Stepwise mutation of a nanobody against a STAS domain protein

The target was a STAS domain-containing protein from Streptosporangiaceae: MTLRHDSASEPDDATAADVTDAILYADRQLRLTYRPRPGAALIQLIGEVDSTNRPALAETLTRAGHDGDLLLIDLRHLCFVDAGGMRLLAQLCQAGTARVVNVPPYLRRLAELLDLPLCDGAPVVPTAAPIDAPDAG

The starting nanobody, numbered sequentially along the chain, was: QVQLQESGGGLVQPGGSLRLSCIASGRISDNFLMGWFRQVPGKERTFVSGILWGSGSPYYVNSVKGRFTISRDRAKNTVYLQMNSLKPEDTAVYYCAAVDLYTDDDYWGQGTQVTVSS

Structure prediction before any mutation:
């Protein structure tokens, strides 16, 4: 584990956040980092999610949640996510296996437009509308 | 400053097709989601489809996914919505929009009527 100078207040970009955290997945445009928490796993999504890496993202998050830990998915440094990636996140939240934190403004706007609930600490509640369903991708 | 002009609406039978166009005047930032909202009388305007201007990544609500296709032509400053397999519930005024995903600065066209009726 690499020693950090200031873990609580360090300004993060896609590369700085990875110095002290374990890497669960990495490709040319996306990195997932891991930090253990009591009863939970804090996972940062850093970079971009699209169709080229969405299956690997899904597999990685499923594996990270295998032991019953709540996934706390940190979106602060997620620069882009396509509709399929947003649906993946919403499905994990709906299932009660994940919660998202630090949702960036662009993503909050997209989620509102798609009527796609992101569960940023909210309890797991079915969001079925009798007439409409959110577009996830 | 962005000004938007829609075209392509009209009357079509169920199962038919229409193609909406929206020409933007002015600079379109890569951060804009360009696309379409629709409004049925007595209800709020709702999102239909959008495309990120920079990346070209498309977004659709579930009720139109697989039937509608959004695209853009950056050289013409134009976004298109191909609407296939139209249903009566698609009847609405369709508004072109340029939505700034990082601010509250949204721009709107005047709307074009789409009517799906036998």
């Amino acid at each position: 584990m690499t020693l950090r100078h200031d873990s609580a207040s360090e300004p993060d970009d896609a590369t700085a956040a990875d110095v002290t955290d374990a890497i669960l997945y990495a490709d040319r445009q996306l990195r997932l980092t891991y930090r253990p928490r009591p009863g939970a796993a804090l996972i940062q999504l850093i970079g971009e999610v699209d169709s080229t890496n969405r299956p690997a993202l899904a597999e990685t998050l499923t594996r990270a949640g295998h032991d019953g830990d709540l996934l706390l998915i940190d979106l602060r440094h997620l620069c882009f996510v396509d509709a399929g990636g947003m649906r993946l996140l919403a499905q994990l939240c709906q299932a009660g296996t994940a919660r998202v934190v630090n949702v960036p403004p662009y993503l909050r706007r997209l989620a509102e437009l798609l009527d796609l609930p992101l569960c940023d600490g909210a309890p797991v509640v079915p969001t079925a509308a009798p007439i409409d369903a959110p577009d996830a991708g | 400053q962005v000004q938007l002009q829609e075209s392509g609406g009209g009357l079509v039978q169920p199962g038919g097709s229409l193609r909406l166009s929206c020409i933007a005047s002015g600079r379109i930032s890569d951060n804009f989601l360009m696309g379409w909202f629709r409004q049925v009388p007595g209800k709020e305007r709702t999102f239909v489809s959008g495309i990120l201007w920079g990346s070209g990544s498309p977004y659709y609500v579930n009720s139109v996914k697989g039937r509608f296709t959004i695209s853009r032509d950056r050289a013409k400053n134009t976004v298109y919505l191909q609407m296939n397999s139209l249903k009566p519930e698609d009847t609405a005024v369709y508004y072109c929009a340029a939505v700034d995903l990082y601010t509250d600065d949204d721009y709107w066209g005047q709307g074009t009527q789409v009517t799906v009726s036998s």

All complexes were modelled, so structures and binding outcomes alike are predictions rather than measurements.

With serine in place of Leu52 in CDR2, the binder was predicted to hold the target more firmly. Leucine had rested against the target's Phe80, which serine only grazed. The reduced contact did not explain the gain, but the mutation entered the parent sequence.

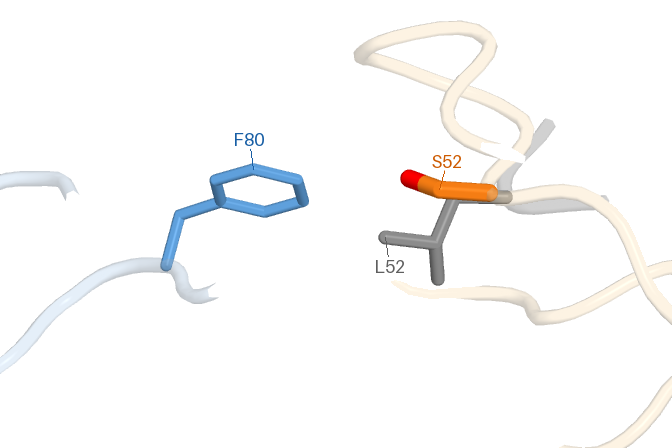
Serine (orange) in place of Leu52 (gray), beside the target's Phe80 (blue). The close-ups each come from a single predicted structure, whose polar contacts are dashed; the text goes by what most predictions agree on, which may be fewer bonds.

For predicted binding, arginine in place of Asp104 in CDR3 was strongly detrimental, and it was discarded. Aspartate had brushed the target's Arg109, and the variant gave no reliable complex. In the loop as it then stood, the new positive charge may have met repulsion without compensation.

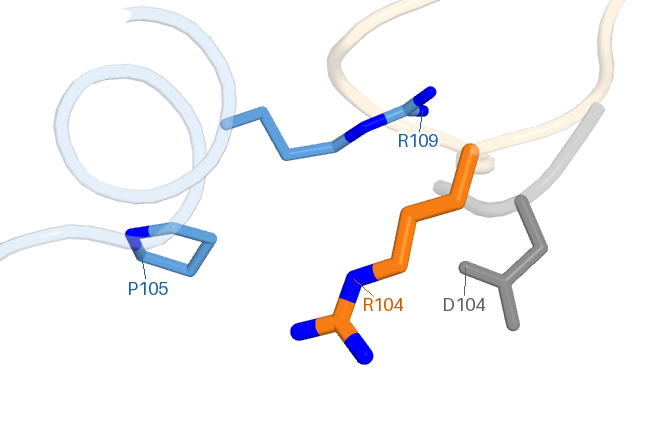
Arginine in place of Asp104, overlaid on the earlier pose near target Pro105 and Arg109.

The verdict on proline in place of Tyr102 in CDR3 was likely better binding. Both residues lay against the target's Tyr106, but the surrounding loop changed its contacts. The backbones of binder Asp100 and Thr103 lost hydrogen bonds to the target's Arg109, while binder Asp104 gained close contact and a salt bridge with it. Proline restricts the backbone and may have favored this arrangement. It was carried forward.

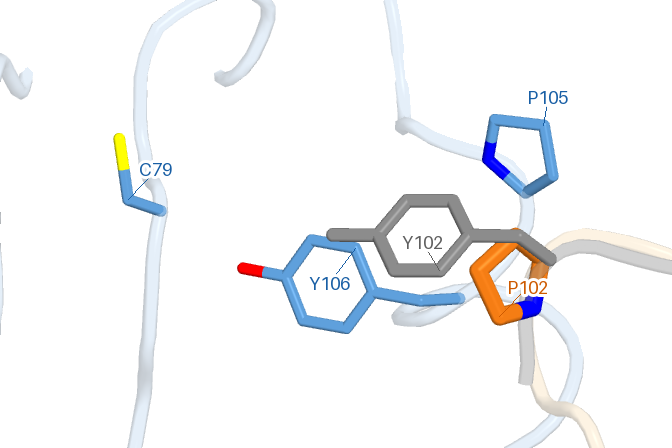
Proline in place of Tyr102, with target Pro105 and Tyr106.

With arginine in place of Tyr59 in CDR2, the modelled binder held the target far less firmly. Tyrosine had hydrogen-bonded to the backbone of target Val81 and nestled among Asp82, Ala83, Leu110 and Leu114. The discarded variant could not be placed with confidence, perhaps because a flexible, charged chain suited this largely nonpolar site poorly.

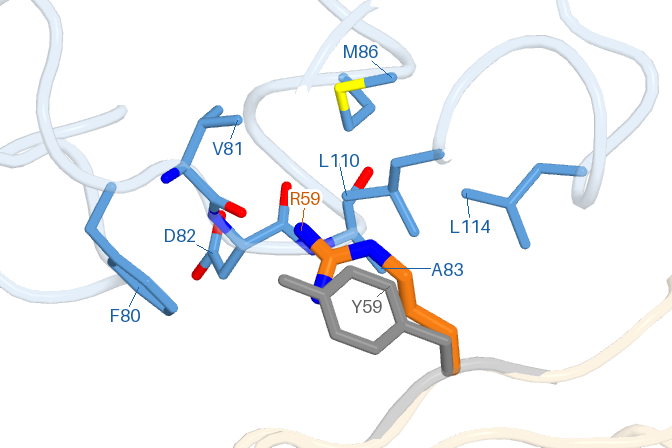
Arginine in place of Tyr59, overlaid on the earlier pose among target Val81, Asp82, Ala83, Leu110 and Leu114.

Phenylalanine in place of Val99 in CDR3 was predicted to be highly detrimental and was dropped. Valine had made only marginal contact with the target's Arg109, yet the substitution left no dependable binding mode. The larger ring may have crowded the base of the loop.

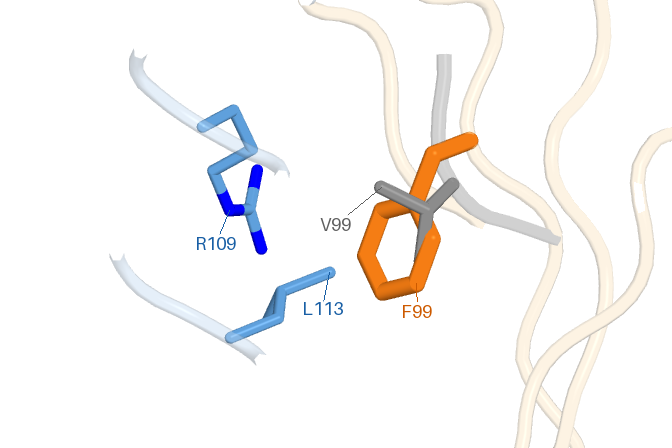
Phenylalanine in place of Val99, overlaid on the earlier pose near target Arg109 and Leu113.

For asparagine in place of Ser57 in CDR2, the expectation was much worse binding, and serine was retained. Serine had sat against the target's Phe80, whereas the variant's placement was uncertain. There may have been little room for a larger side chain beside that ring.

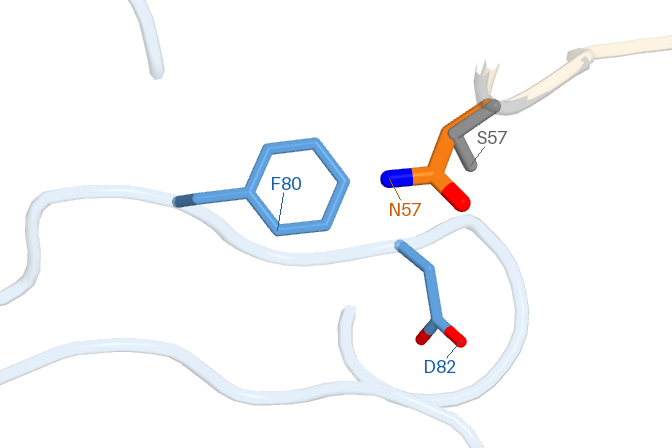
Asparagine in place of Ser57, overlaid on the earlier pose near target Phe80 and Asp82.

With tyrosine in place of Asp106 in CDR3, the binder's predicted hold was far weaker. Aspartate had formed a salt bridge with the target's Arg109, which a neutral ring could not reproduce. That loss plausibly explained why no convincing complex emerged, and the parent sequence stood.

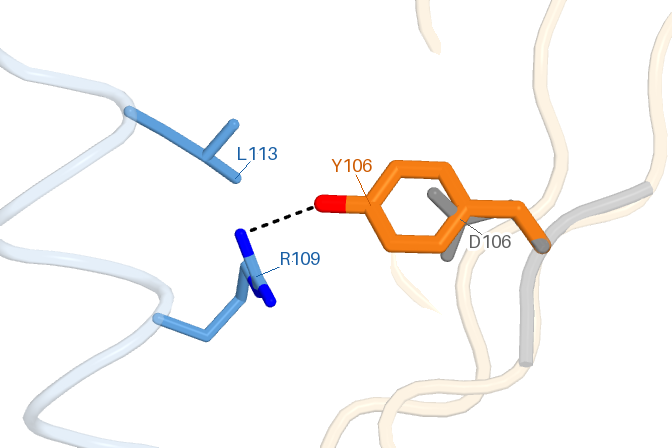
Tyrosine in place of Asp106, with target Arg109 and Leu113.

Aspartate in place of Tyr59 was also severely detrimental to computed binding and was rejected. The variant had no trustworthy pose, and its short side chain was ill suited to spanning the target's Val81 backbone, Leu110 and Leu114. Since both charges had fared badly here, the site probably favored tyrosine's combination of a nonpolar ring and a hydrogen-bonding tip.

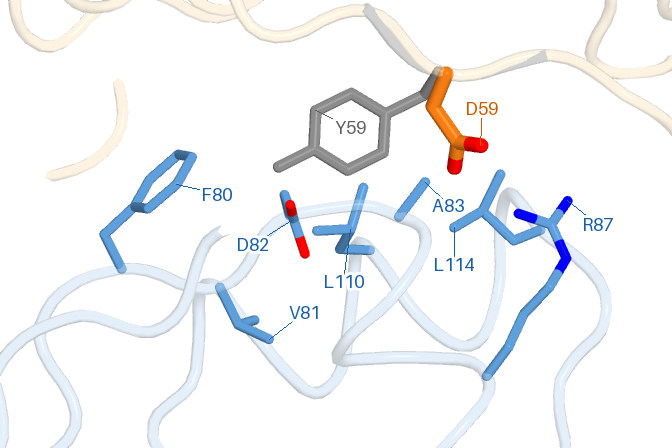
Aspartate in place of Tyr59, overlaid on the earlier pose near target Val81, Asp82, Leu110 and Leu114.

Tyrosine in place of Leu33 in CDR1 likely meant much worse binding, so it was set aside. Leucine had only skimmed the target's Leu110 and Leu113 in the parent sequence, but the variant lacked a well-defined complex. The aromatic ring may have fitted poorly beside these leucines.

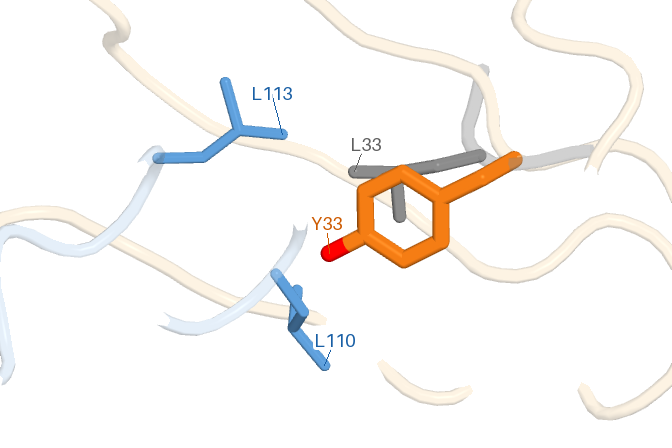
Tyrosine in place of Leu33, overlaid on the earlier pose near target Leu110 and Leu113.

With tryptophan in place of Ser57, the binder was expected to grip the target far less firmly. No credible arrangement replaced serine's contact with target Phe80, and the mutation was discarded. Asparagine and tryptophan differ greatly in chemistry but are both larger than serine, which suggested a limit on size.

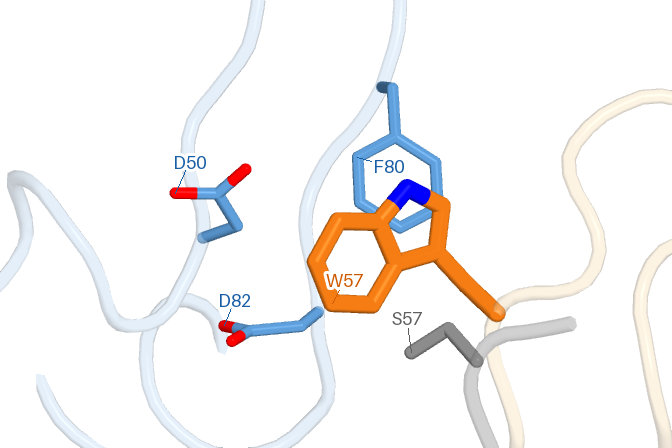
Tryptophan in place of Ser57, with target Asp50, Phe80 and Asp82.

For modelled binding, isoleucine in place of Leu33 was strongly unfavorable, and leucine stayed. The light contacts with target Leu110 and Leu113 did not account for the unresolved pose that followed. Isoleucine matches leucine in size but branches nearer the backbone, so this result and that for tyrosine pointed to a requirement for shape.

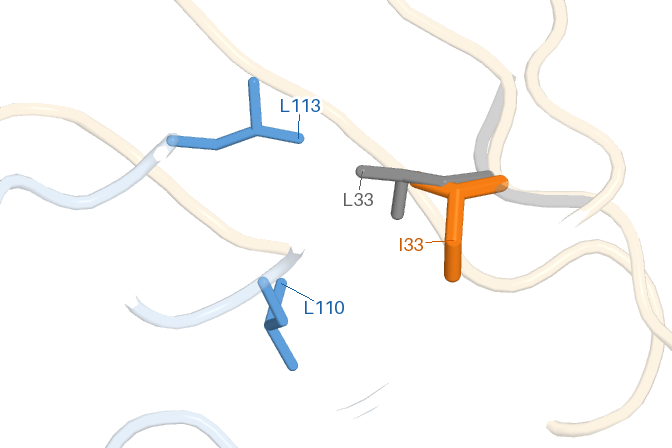
Isoleucine in place of Leu33, overlaid on the earlier pose near target Leu110 and Leu113.

When arginine in place of Asp104 was tried again, the forecast was better binding, and it joined the parent sequence. Aspartate's salt bridge with the target's Arg109 gave way to one between the new arginine and target Glu112. The arginine still lay against Arg109 despite their like charges, and a backbone hydrogen bond from binder Tyr60 to target Arg87 was lost. Only Pro102 distinguished this variant from the one in the second step, so proline may have positioned the loop to let arginine reach a compensating negative charge.

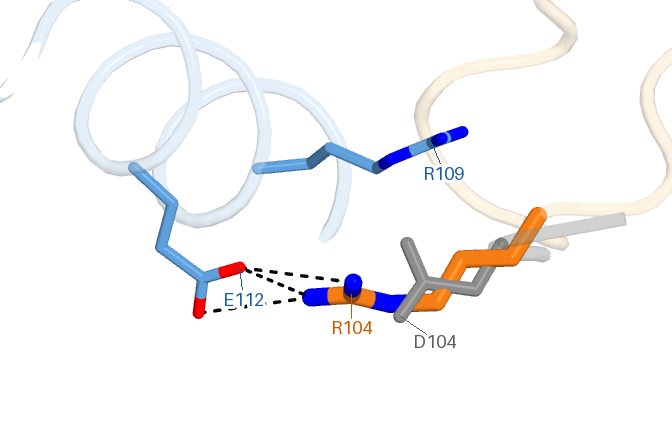
Arginine in place of Asp104, with target Arg109 and Glu112.

With serine in place of Pro102, the computed hold on the target was much weaker, and proline was kept. Proline had leaned on the target's Tyr106, while the variant found no reliable placement. As tyrosine had also been inferior here, proline's backbone constraint probably mattered alongside the contact itself.

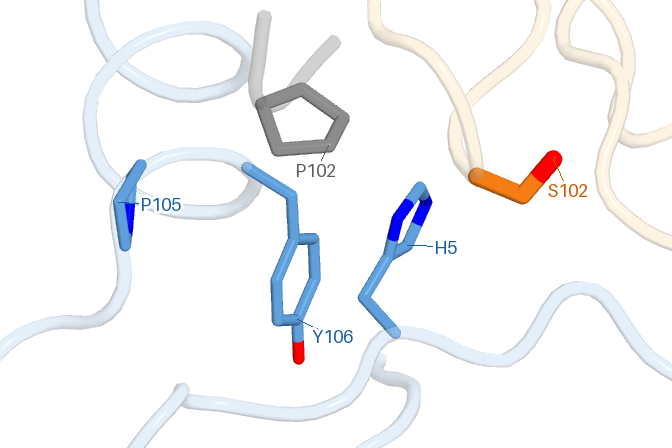
Serine in place of Pro102, overlaid on the earlier pose near target Pro105 and Tyr106.

Glutamine in place of Asn31 in CDR1 was highly detrimental to predicted binding and was not adopted. Neither residue touched the target consistently, although the binder shifted its position. Direct contacts did not explain the loss.

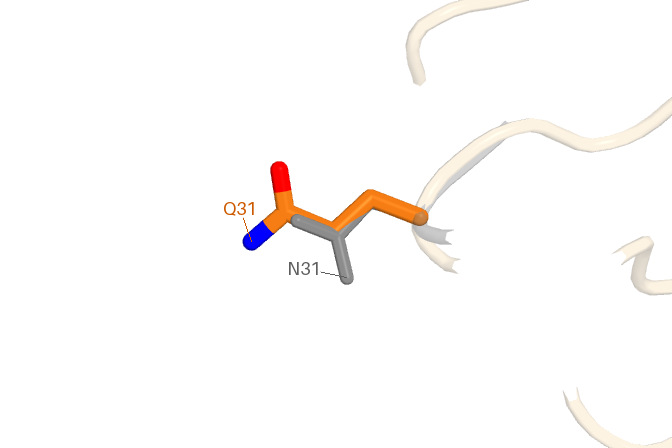
Glutamine in place of Asn31, with the old binder overlaid on the new pose and no target residue close enough to draw.

The result for valine in place of Ser55 in CDR2 was likely better binding. Serine had scarcely reached the target's Phe80, whereas valine settled against it. Its small nonpolar side chain presumably covered more of the aromatic ring, and the mutation was carried forward.

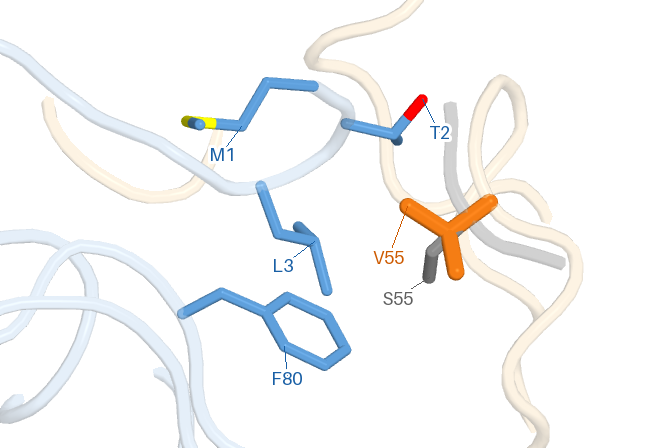
Valine in place of Ser55, with target Met1, Thr2, Leu3 and Phe80.

With glutamine in place of Trp53 in CDR2, the binder was predicted to hold the target far less firmly. Tryptophan had made no persistent target contact, so the interface did not explain the discarded variant's uncertain pose. The ring may instead have supported the binder's own loops.

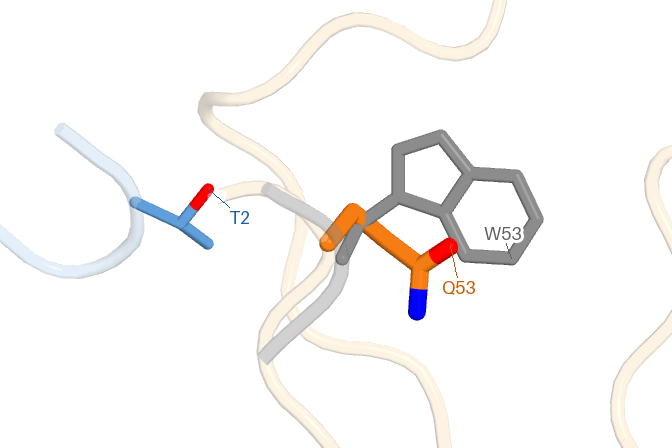
Glutamine in place of Trp53, overlaid on the earlier pose near target Thr2.

For expected binding, serine in place of Asp30 in CDR1 was essentially neutral. Neither side chain engaged the target steadily, which was consistent with the lack of effect, and the parent sequence was unchanged.

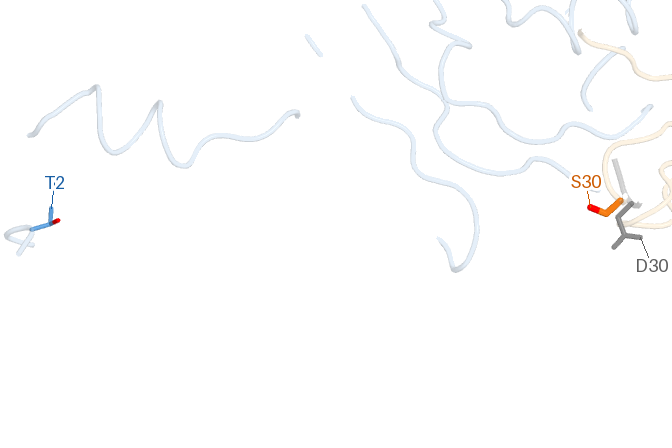
Serine in place of Asp30, near target Thr2.

The best design combined Ser52, Val55, Pro102 and Arg104. It had a confidently modelled interface and was predicted to bind far better than the starting nanobody.

Its sequence was: QVQLQESGGGLVQPGGSLRLSCIASGRISDNFLMGWFRQVPGKERTFVSGISWGVGSPYYVNSVKGRFTISRDRAKNTVYLQMNSLKPEDTAVYYCAAVDLPTRDDYWGQGTQVTVSS

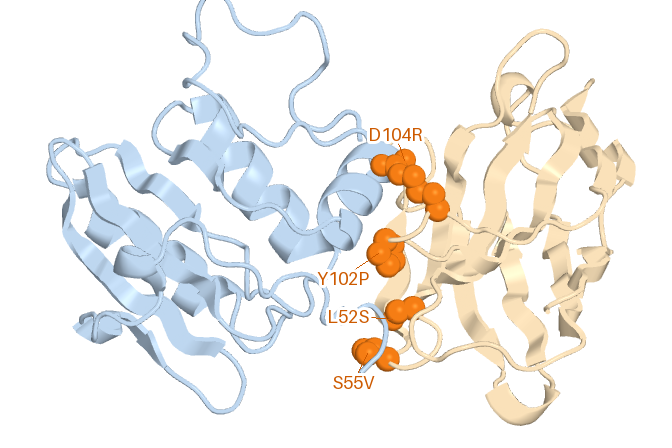
The final complex, with the target in pale blue, the binder in pale orange and the mutated side chains as orange spheres.

Overall, the predictions favored nonpolar cover for the target's helical leucines and neighboring Phe80. Binder Tyr59 bridged the Val81 backbone and Leu110 and Leu114, while the framework residues Phe37 and Phe47, never varied, covered Leu113 and Leu114. Around target Phe80, small side chains were preferred, with serine at binder positions 52 and 57 and valine at 55. Binder Leu101 and Pro102 met the target's Tyr106. At the charged edge, the predictions favored an acid at binder position 106 for target Arg109 and, with Pro102 present, arginine at 104 for target Glu112. They disfavored charge at binder position 59, added bulk at 57 or 99, and the replacements tried for Asn31, Leu33 and Trp53, even though these three made little or no contact with the target.